# Mutations in a minibinder designed against a DUF4864 protein

The target was a DUF4864 domain-containing protein from Hyphomicrobiales. Its binding site spanned a set of strands and an adjoining helical surface, both offering a mixture of nonpolar and polar side chains to a 69-residue minibinder. All structures, and the effect of every mutation, were inferred from computational predictions rather than measured.

Target sequence: MKPAALLVALLIAATPAMGWAEPSNADKDAFKALVQGQLQAFRQDDAMAAYGRAAPGIQRMFPSPDVFMNMVRQAYPPVYRSGSVAFGEVVEGPAGPMEKVYLTAADGSNWIALYSFEKQADGSWKISGCQLLKDTAPTI

Starting binder sequence: SDEIEEYVVRENEFSGEMLAALSDKSEEEVKEKKDEIKEKVRERLGDKVDPDHIFNPIYFMYKAMKAQQ

Structure prediction before any mutation:
């Protein structure tokens, strides 16, 4: 005595393909706001506001707003005193999202600042790094 | 964008190698190595990158690491 096998038609609802995690429009807006806010803080010599936008790794390496500001002033002059600012594409970097930011320095020279971002435990974002390329060699 | 990502990887690797090589040096020794490091920038990262904008962040990271020892 064997039970008849019921053929159950498995209708698998179309599962969305697993996509890669592109930054949302809200994330991209947050990146721009972080960068704009930090550049403004540098122009105003507001060390607390500039430092507060830096991710924990930066804050551990440069353990006070004044130490951080001194480093930026000396090592990143185009960022410390930026003129015009234009936002480029957001790209996937080796440690997370990055944004290309086109700025002029005080001397009129053109730069690409490659900003990196780190998502915090509360879902907010911080600036985790910045790398400068002079905008005279677009393919390096 | 692939060119930018490749450059970021190369710069990160270069900076890490320099910081490791400088970790046992005094600040005076690091300053004496500035021209040598800038020449390595030209060799490893290309001649269209400004060597001062690579060396100066490395120097400040070195100083920060030493201050925490």
């Amino acid at each position: 005595m064997k039970p008849a096998a019921l053929l159950v038609a498995l209708l698998i609802a179309a599962t969305p393909a697993m996509g890669w995690a592109e930054p949302s429009n809200a994330d991209k807006d947050a990146f721009k706001a972080l960068v704009q806010g930090q550049l403004q803080a540098f122009r105003q010599d507001d060390a607390m506001a500039a430092y507060g936008r830096a991710a924990p790794g930066i804050q551990r390496m440069f353990p006070s707003p004044d130490v951080f500001m001194n480093m930026v002033r000396q090592a990143y002059p185009p960022v410390y005193r930026s003129g015009s600012v234009a936002f480029g594409e957001v790209v996937e970097g080796p440690a997370g999202p990055m944004e290309k930011v086109y700025l002029t320095a005080a001397d009129g020279s053109n730069w690409i600042a490659l900003y990196s971002f780190e998502k915090q435990a509360d879902g907010s974002w911080k600036i985790s790094g910045c790398q400068l390329l002079k905008d005279t060699a677009p393919t390096i | 964008s692939d060119e930018i990502e490749e450059y970021v990887v190369r710069e990160n690797e270069f900076s890490g190698e320099m910081l490791a090589a400088l970790s046992d040096k005094s600040e005076e020794e690091v300053k004496e190595k500035k021209d040598e490091i800038k020449e390595k920038v030209r060799e490893r990262l290309g001649d269209k990158v400004d060597p001062d904008h690579i060396f100066n962040p490395i120097y400040f990271m070195y100083k920060a690491m030493k201050a925490q020892q």

In the starting model, binder helix 1 lay along the strands and a nearby loop, meeting target V91, P94, M98, L114, Q131 and L133. Binder helix 3 reached target W111 and crossed the helical surface, from A75 and Y76 past M71 and Q74 to R60, M61 and F62. Each trial was made from, and compared with, the running best, which was initially the starting design.

## Trial 1: E11->T

Binder E11, in helix 1, rested against target Q131 and formed a hydrogen bond with it. Judged against the running best, E11->T conferred greatly diminished predicted binding and was not kept.

Threonine made both kinds of contact with Q131, so the contacts did not explain the loss. Its shorter, β-branched side chain generally suits a helix less well than glutamate, which may have contributed.

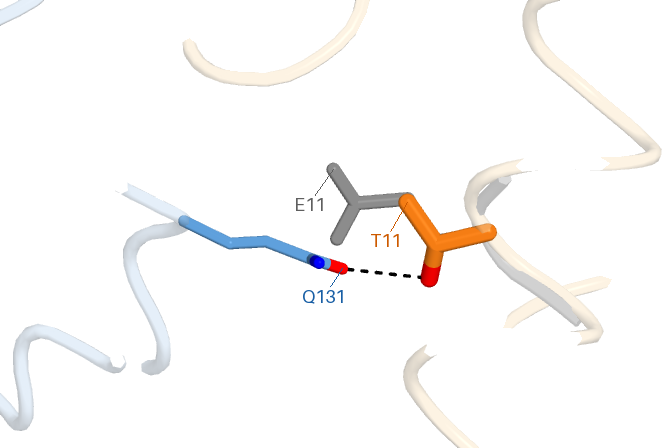
Binder E11->T beside target Q131, with the old side chain in gray, the new one in orange and the target in blue, as in all close-ups. Here and below, any dashes link polar atoms that lie close in one sampled model; only those that persist from model to model count as bonds in the text.

## Trial 2: Q68->R

Near the end of helix 3, binder Q68 hydrogen-bonded to the backbone of target R60 and M61. The prediction for Q68->R pointed to a large loss in affinity, and glutamine stayed.

The variant could not be placed reliably on the target, leaving its contacts unknown. Arginine can also donate hydrogen bonds, but its extra length, or its positive charge near target R60, may have suited this spot poorly.

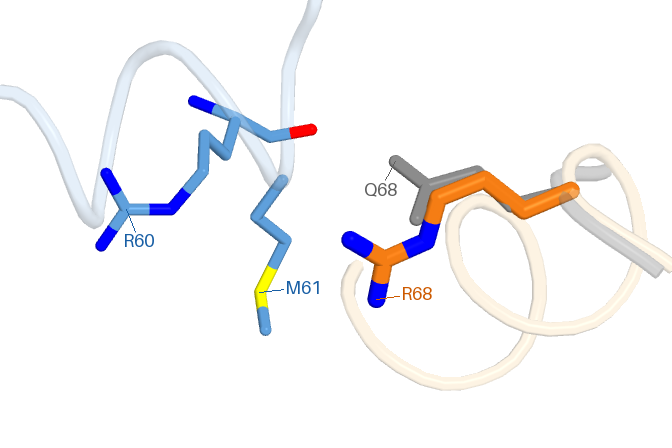
Binder Q68->R with target R60 and M61, the variant superimposed on the earlier design's pose.

## Trial 3: V8->L

Binder V8, in helix 1, nestled among target P94, M98 and Q131. In the model, V8->L seemed to diminish affinity sharply, and it was set aside.

No dependable arrangement of the complex emerged. Leucine is nonpolar like valine but extends farther from the helix, so a plausible reading was that this space had little room for a larger side chain.

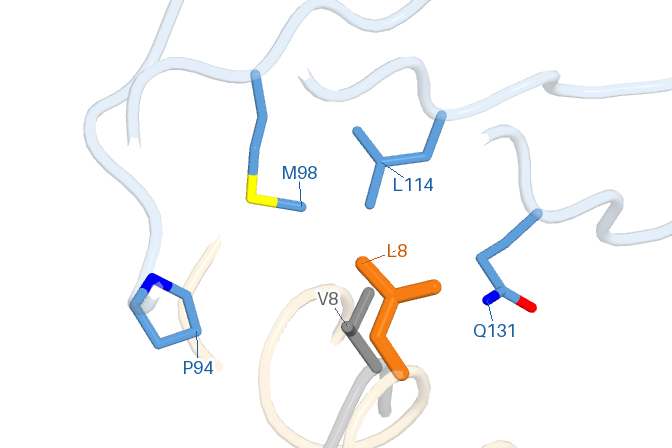
Binder V8->L with target P94, M98, L114 and Q131.

## Trial 4: Y7->L

The aromatic binder residue Y7, in helix 1, lay against target L133. Following Y7->L, the complex showed impaired predicted binding, and the running best was unchanged.

Leucine still touched L133. A broad, flat ring may have covered this nonpolar strand residue more effectively than a compact, branched side chain could.

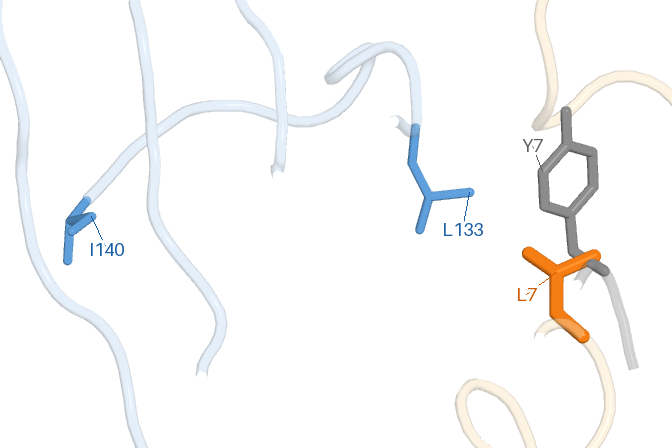
Binder Y7->L with target L133 and I140.

## Trial 5: Y7->M

Y7->M replaced the same binder tyrosine, still resting on target L133, with flexible methionine. The binder's modelled hold on the target became looser, so tyrosine was retained.

Methionine, like leucine, preserved the contact with L133. Together these results suggested that nonpolar character alone was insufficient here and that the size or shape of tyrosine mattered.

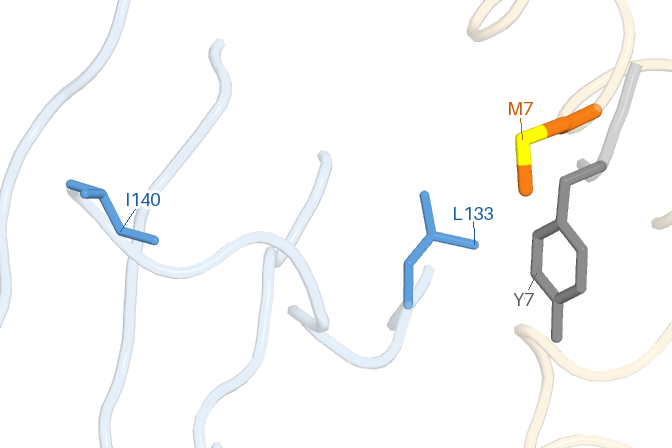
Binder Y7->M with target L133 and I140.

## Trial 6: H53->Q

Binder H53, in helix 3, leaned on target W111. Relative to the running best, H53->Q conferred improved predicted binding, and the variant became the new running best.

Glutamine stayed against W111 and also reached target L132. Its flexible side chain probably adapted to this part of the strand surface more readily than the rigid histidine ring.

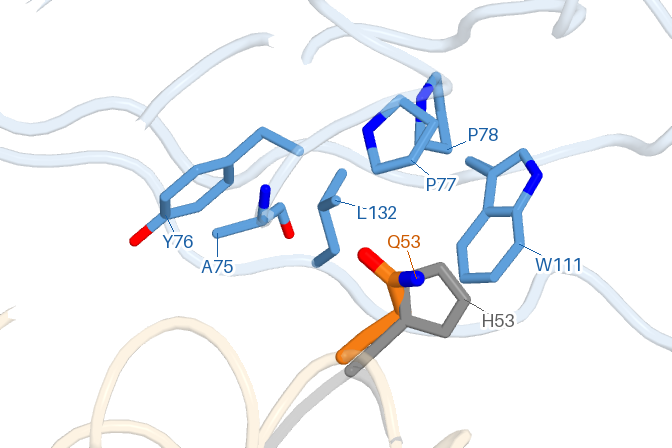
Binder H53->Q with target residues including A75, Y76, W111 and L132.

## Trial 7: V8->L

V8->L was repeated in the binder carrying Q53, where valine still met target P94, M98 and Q131. The computed result indicated a large loss in affinity, and valine was kept.

This time the variant could be placed. Leucine lay against target L114 and Q131, with a backbone hydrogen bond to Q131, but left P94 and M98. Binder I4 moved from target L114 to L133, binder V9 lost target P94, and binder K48 lost a backbone hydrogen bond with target K134. The extra bulk appeared to have displaced helix 1, disturbing contacts well beyond the mutation.

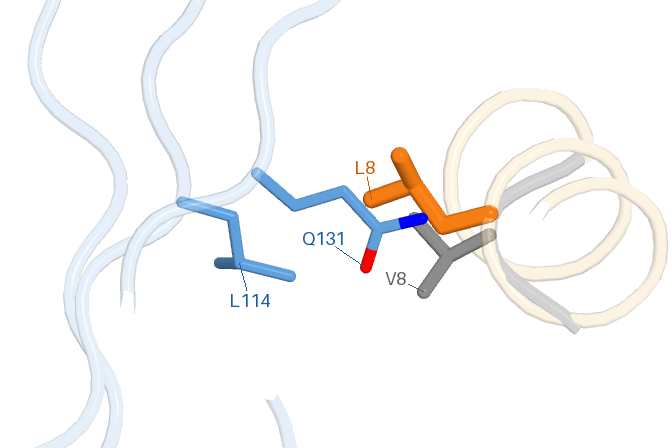
Binder V8->L with target L114 and Q131, the old binder superimposed on the new pose.

## Trial 8: V49->L

Binder V49, in the loop before helix 3, only grazed target L133 and K134. V49->L appeared to diminish predicted affinity and was not carried forward.

Leucine brushed L133 alone, and its neighbours lost contacts. Binder K48 no longer made its backbone hydrogen bond with target K134, and binder D50 came away from target W111 and K134. Valine may therefore have helped to position the loop while contributing little direct contact.

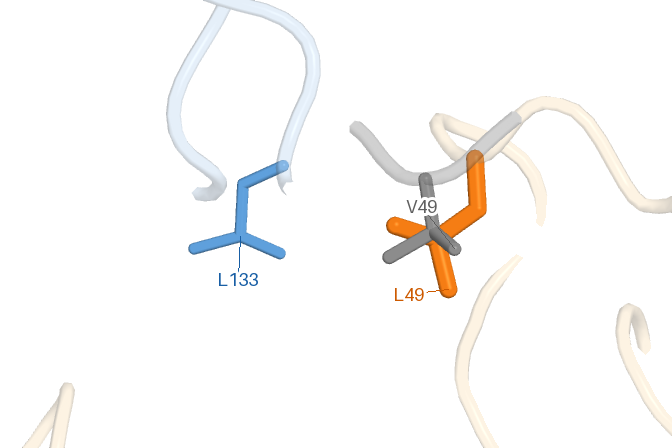
Binder V49->L with target L133.

## Trial 9: E5->R and M61->K

Binder E5, in helix 1, made only glancing contact with target E92, G93 and P94, while binder M61, in helix 3, touched the target's own M61. Following E5->R and M61->K together, the complex showed improved computed binding, and both mutations entered the running best.

Arginine settled against E92, G93 and P94, forming a salt bridge with E92 and a hydrogen bond to the G93 backbone. Lysine kept the contact with target M61. Replacing a like charge with an opposite one beside E92 was a likely source of the gain, although this trial alone could not separate the mutations.

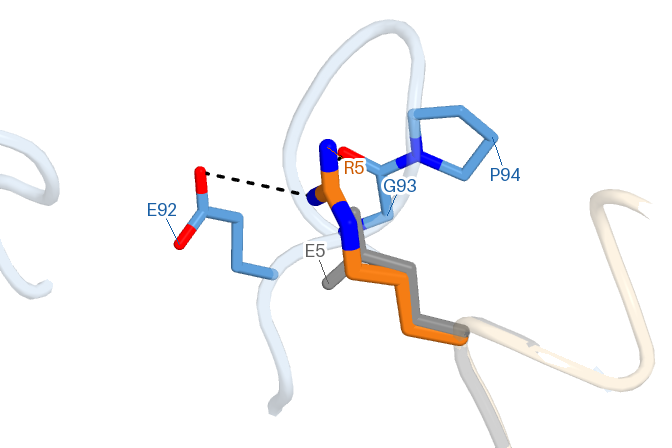
Binder E5->R with target E92, G93 and P94.

## Trial 10: F60->E

Binder F60, in helix 3, sat against M71 and Q74 on the target's helical surface. With F60->E, the predicted hold on the target was far looser, and the mutation was discarded.

The model gave no trustworthy placement for this variant. Glutamate removed a large nonpolar ring and would have put a charge beside a methionine, where shedding its surrounding water was probably costly.

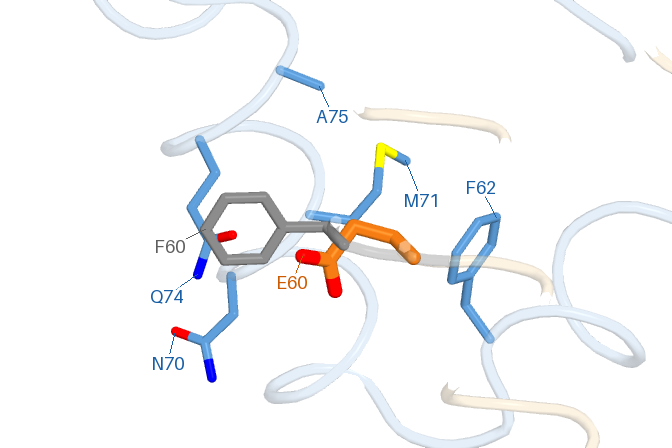
Binder F60->E with target F62, N70, M71, Q74 and A75.

## Trial 11: N12->H and K48->D

Binder N12, in helix 1, hydrogen-bonded to target Q131, and binder loop residue K48 paired backbone to backbone with target K134. Judged against the running best, N12->H with K48->D conferred much weaker predicted binding, and neither was kept.

Histidine still bonded to Q131, but aspartate had no persistent contact with the target. Binder E11 also lost its hydrogen bond to Q131, and binder S1 left target V91. Disturbance of the loop, of helix 1 or of both could have been responsible.

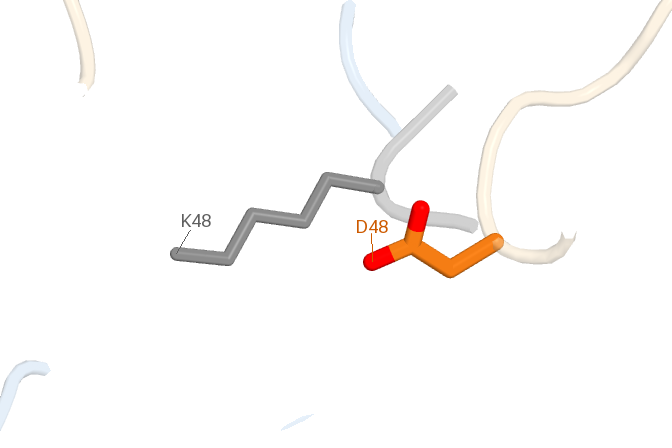
Binder K48->D, with no target residue near enough to be drawn.

## Trial 12: E11->T

E11->T was tried again, now alongside binder R5, Q53 and K61, with the glutamate still touching and hydrogen-bonding to target Q131. The prediction read as a loss in affinity, and E11 remained.

Threonine touched Q131 without the hydrogen bond. Binder S1, V8 and D50 lost contact with target V91, Q131 and W111, respectively, while binder Y7 gained target L114 and binder Q68 bonded to the backbone of target M61. Since threonine had fared poorly in trial 1 with the bond intact, its shape or helix preference seemed a more consistent explanation than the missing bond.

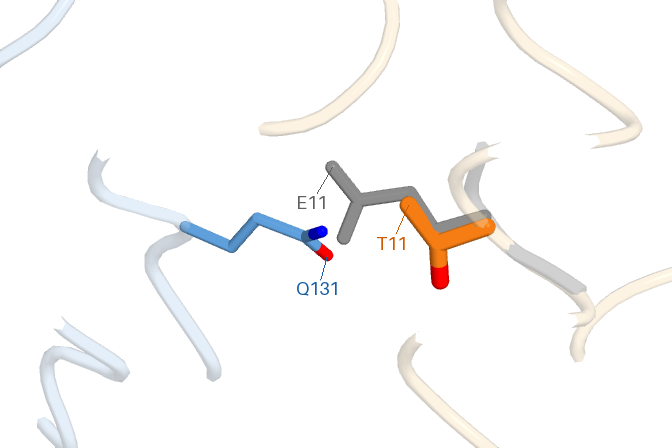
Binder E11->T with target Q131.

## Trial 13: A64->M

The small binder residue A64, in helix 3, fitted against target M61 and F62. A64->M seemed to diminish modelled affinity and was not adopted.

Methionine kept F62 and extended to target P63 and V67, but gave up target M61. Reaching new residues brought no net benefit, perhaps because alanine allowed helix 3 to sit closer to the surface.

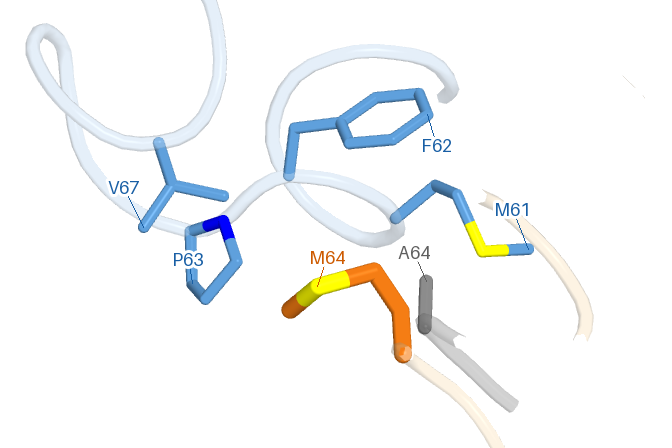
Binder A64->M with target M61, F62, P63 and V67.

## Trial 14: N12->D

Binder N12 presented a neutral amide on helix 1 and hydrogen-bonded to target Q131. Following N12->D, the complex showed impaired predicted binding, and asparagine stayed.

Aspartate also bonded to Q131, so the contacts offered no clear cause. Although similar in shape to asparagine, it lacks a side-chain hydrogen bond donor, and its negative charge next to binder E11 may have been unfavorable.

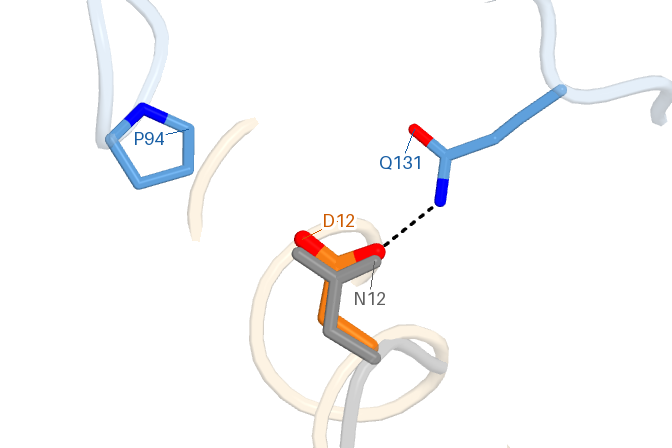
Binder N12->D with target P94 and Q131.

## Trial 15: R5->M

Binder R5 lay along target E92, G93 and P94, with a salt bridge to E92 and a hydrogen bond to the G93 backbone. The effect of R5->M was a looser computed hold on the target, so arginine was retained.

Methionine covered the same residues but made neither polar interaction. Elsewhere, binder Q68 gained a bond to the backbone of target M61, and binder D50 lost target K134. The comparison suggested that arginine's charged tip supplied something that a long side chain alone did not.

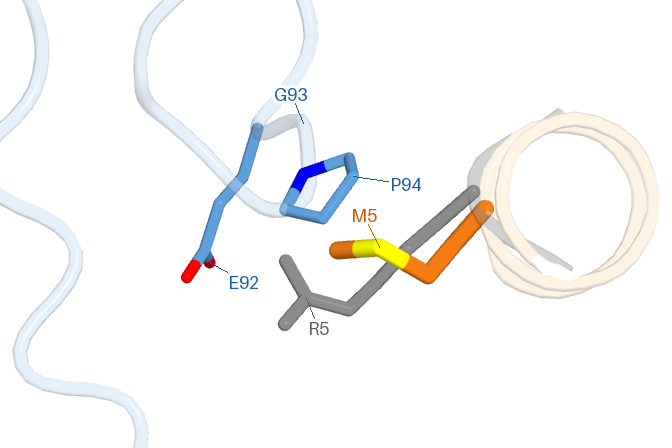
Binder R5->M with target E92, G93 and P94.

## Trial 16: R5->E

R5->E restored the original glutamate in place of the binder arginine that engaged target E92, G93 and P94, leaving binder K61 in place. Compared with the running best, it conferred diminished predicted binding and was not kept.

Glutamate again only skimmed these residues, probably repelled by E92. Binder S1 lost target V91, although binder Q68 gained a bond to the backbone of target M61. This reversal isolated position 5 and supported a contribution from arginine to the gain in trial 9.

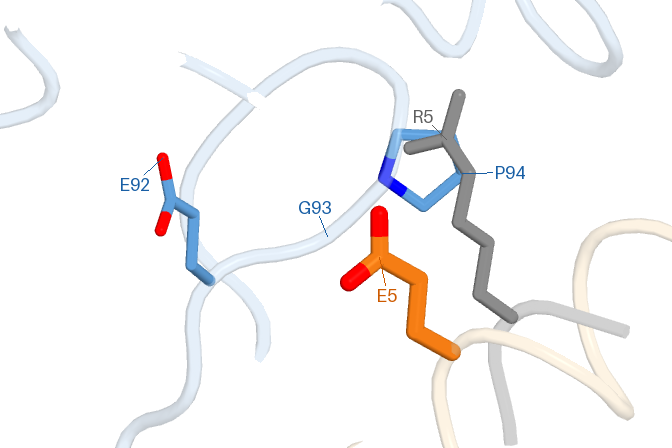
Binder R5->E with target E92, G93 and P94.

## Trial 17: P57->V

Binder P57, within helix 3, contacted target A75 and Y76. The prediction for P57->V pointed to a gain in affinity, and this variant became the running best.

Valine retained only Y76. Nearby, binder Q53 left target W111 and formed a hydrogen bond to the backbone of target A75. Binder Y7 gained target L114, while binder D50 lost target K134. Proline constrains the backbone and cannot donate a helical hydrogen bond, so replacing it may have let helix 3 settle more favorably while preserving a nonpolar contact.

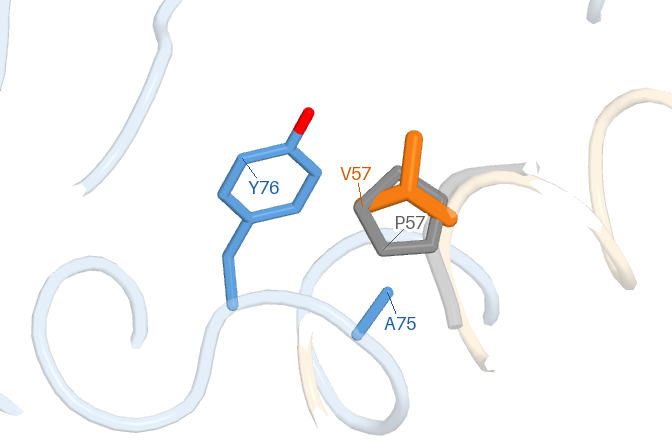
Binder P57->V with target A75 and Y76.

## Trial 18: E11->L and Q68->E

Binder E11 touched and hydrogen-bonded to target Q131, while binder Q68 bonded to the backbone of target R60. Together, E11->L and Q68->E seemed to diminish predicted affinity severely, and both were dropped.

Leucine remained against Q131 without a hydrogen bond, and the new glutamate found no lasting partner on the target. Leucine has no polar side-chain group, and glutamate lacks the amide with which glutamine can donate to a backbone carbonyl. Either loss could have mattered, and their shares were unresolved.

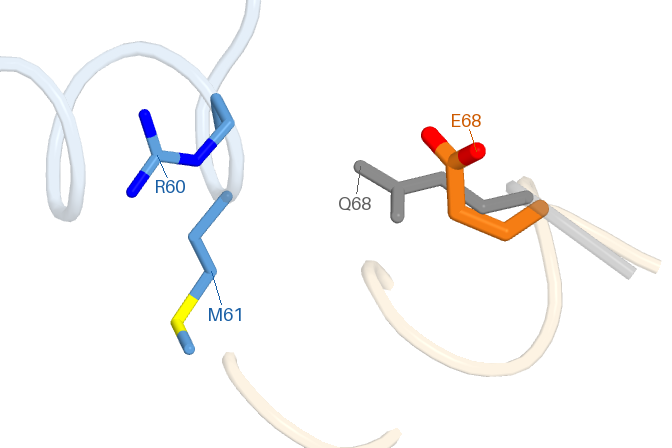
Binder Q68->E with target R60 and M61.

## Trial 19: K61->M

Binder K61, in helix 3, rested on target M61, and K61->M returned it to the starting residue. Following this mutation, the complex showed essentially unchanged predicted binding, and the running best kept lysine.

Methionine touched target V8 and L11 as well as target M61, and binder N12 gained target I12, with no evident benefit. Either long side chain apparently served here, consistent with E5->R having supplied most of the gain in trial 9.

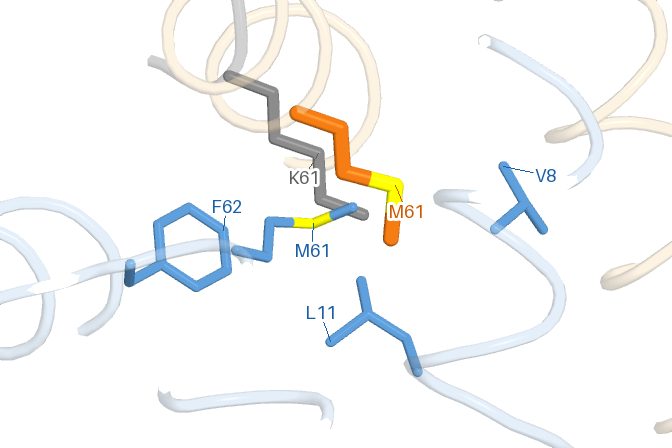
Binder K61->M with target V8, L11, M61 and F62.

## The final design

The overall best was the design from trial 17, carrying E5->R, H53->Q, P57->V and M61->K. It was predicted to bind far better than the starting design, and its interface was modelled with confidence.

Final binder sequence: SDEIREYVVRENEFSGEMLAALSDKSEEEVKEKKDEIKEKVRERLGDKVDPDQIFNVIYFKYKAMKAQQ

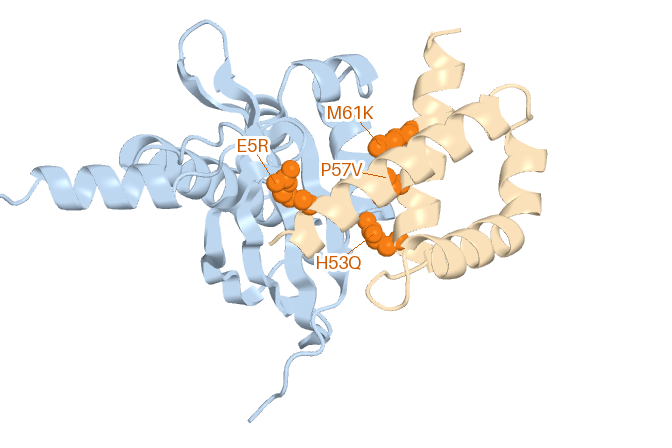
The whole final complex, with the target in pale blue, the binder in pale orange and the side chains that differ from the start as orange spheres.

## What this target wants from a binder

Along the strands, the predictions favored a closely fitted helix 1. Binder position 8 preferred valine to the bulkier leucine among target P94, M98 and Q131, whereas position 7 preferred tyrosine to leucine or methionine over target L133. Binder E11 and N12 were the best partners tried for target Q131, and alternatives fell short even when they kept a hydrogen bond. Position 5 favored arginine beside the acidic target E92, although the modelled detail varied, with a salt bridge in earlier structures and a bond to the E92 backbone in the final one. In the binder loop, V49 appeared to support the backbone pairing of K48 with target K134.

On helix 3, the predictions favored glutamine at 53 beside target A75 and L132, valine over proline at 57 against target Y76, and phenylalanine at 60 against target M71 and Q74. They also favored a small alanine at 64 and a neutral amide at 68, bonded to the backbone of target R60. Binder position 61 accepted lysine or methionine. The predictions argued against extra bulk at binder positions 8, 49 and 64, negative charge at 5, 12 and 60, threonine at 11 and arginine at 68.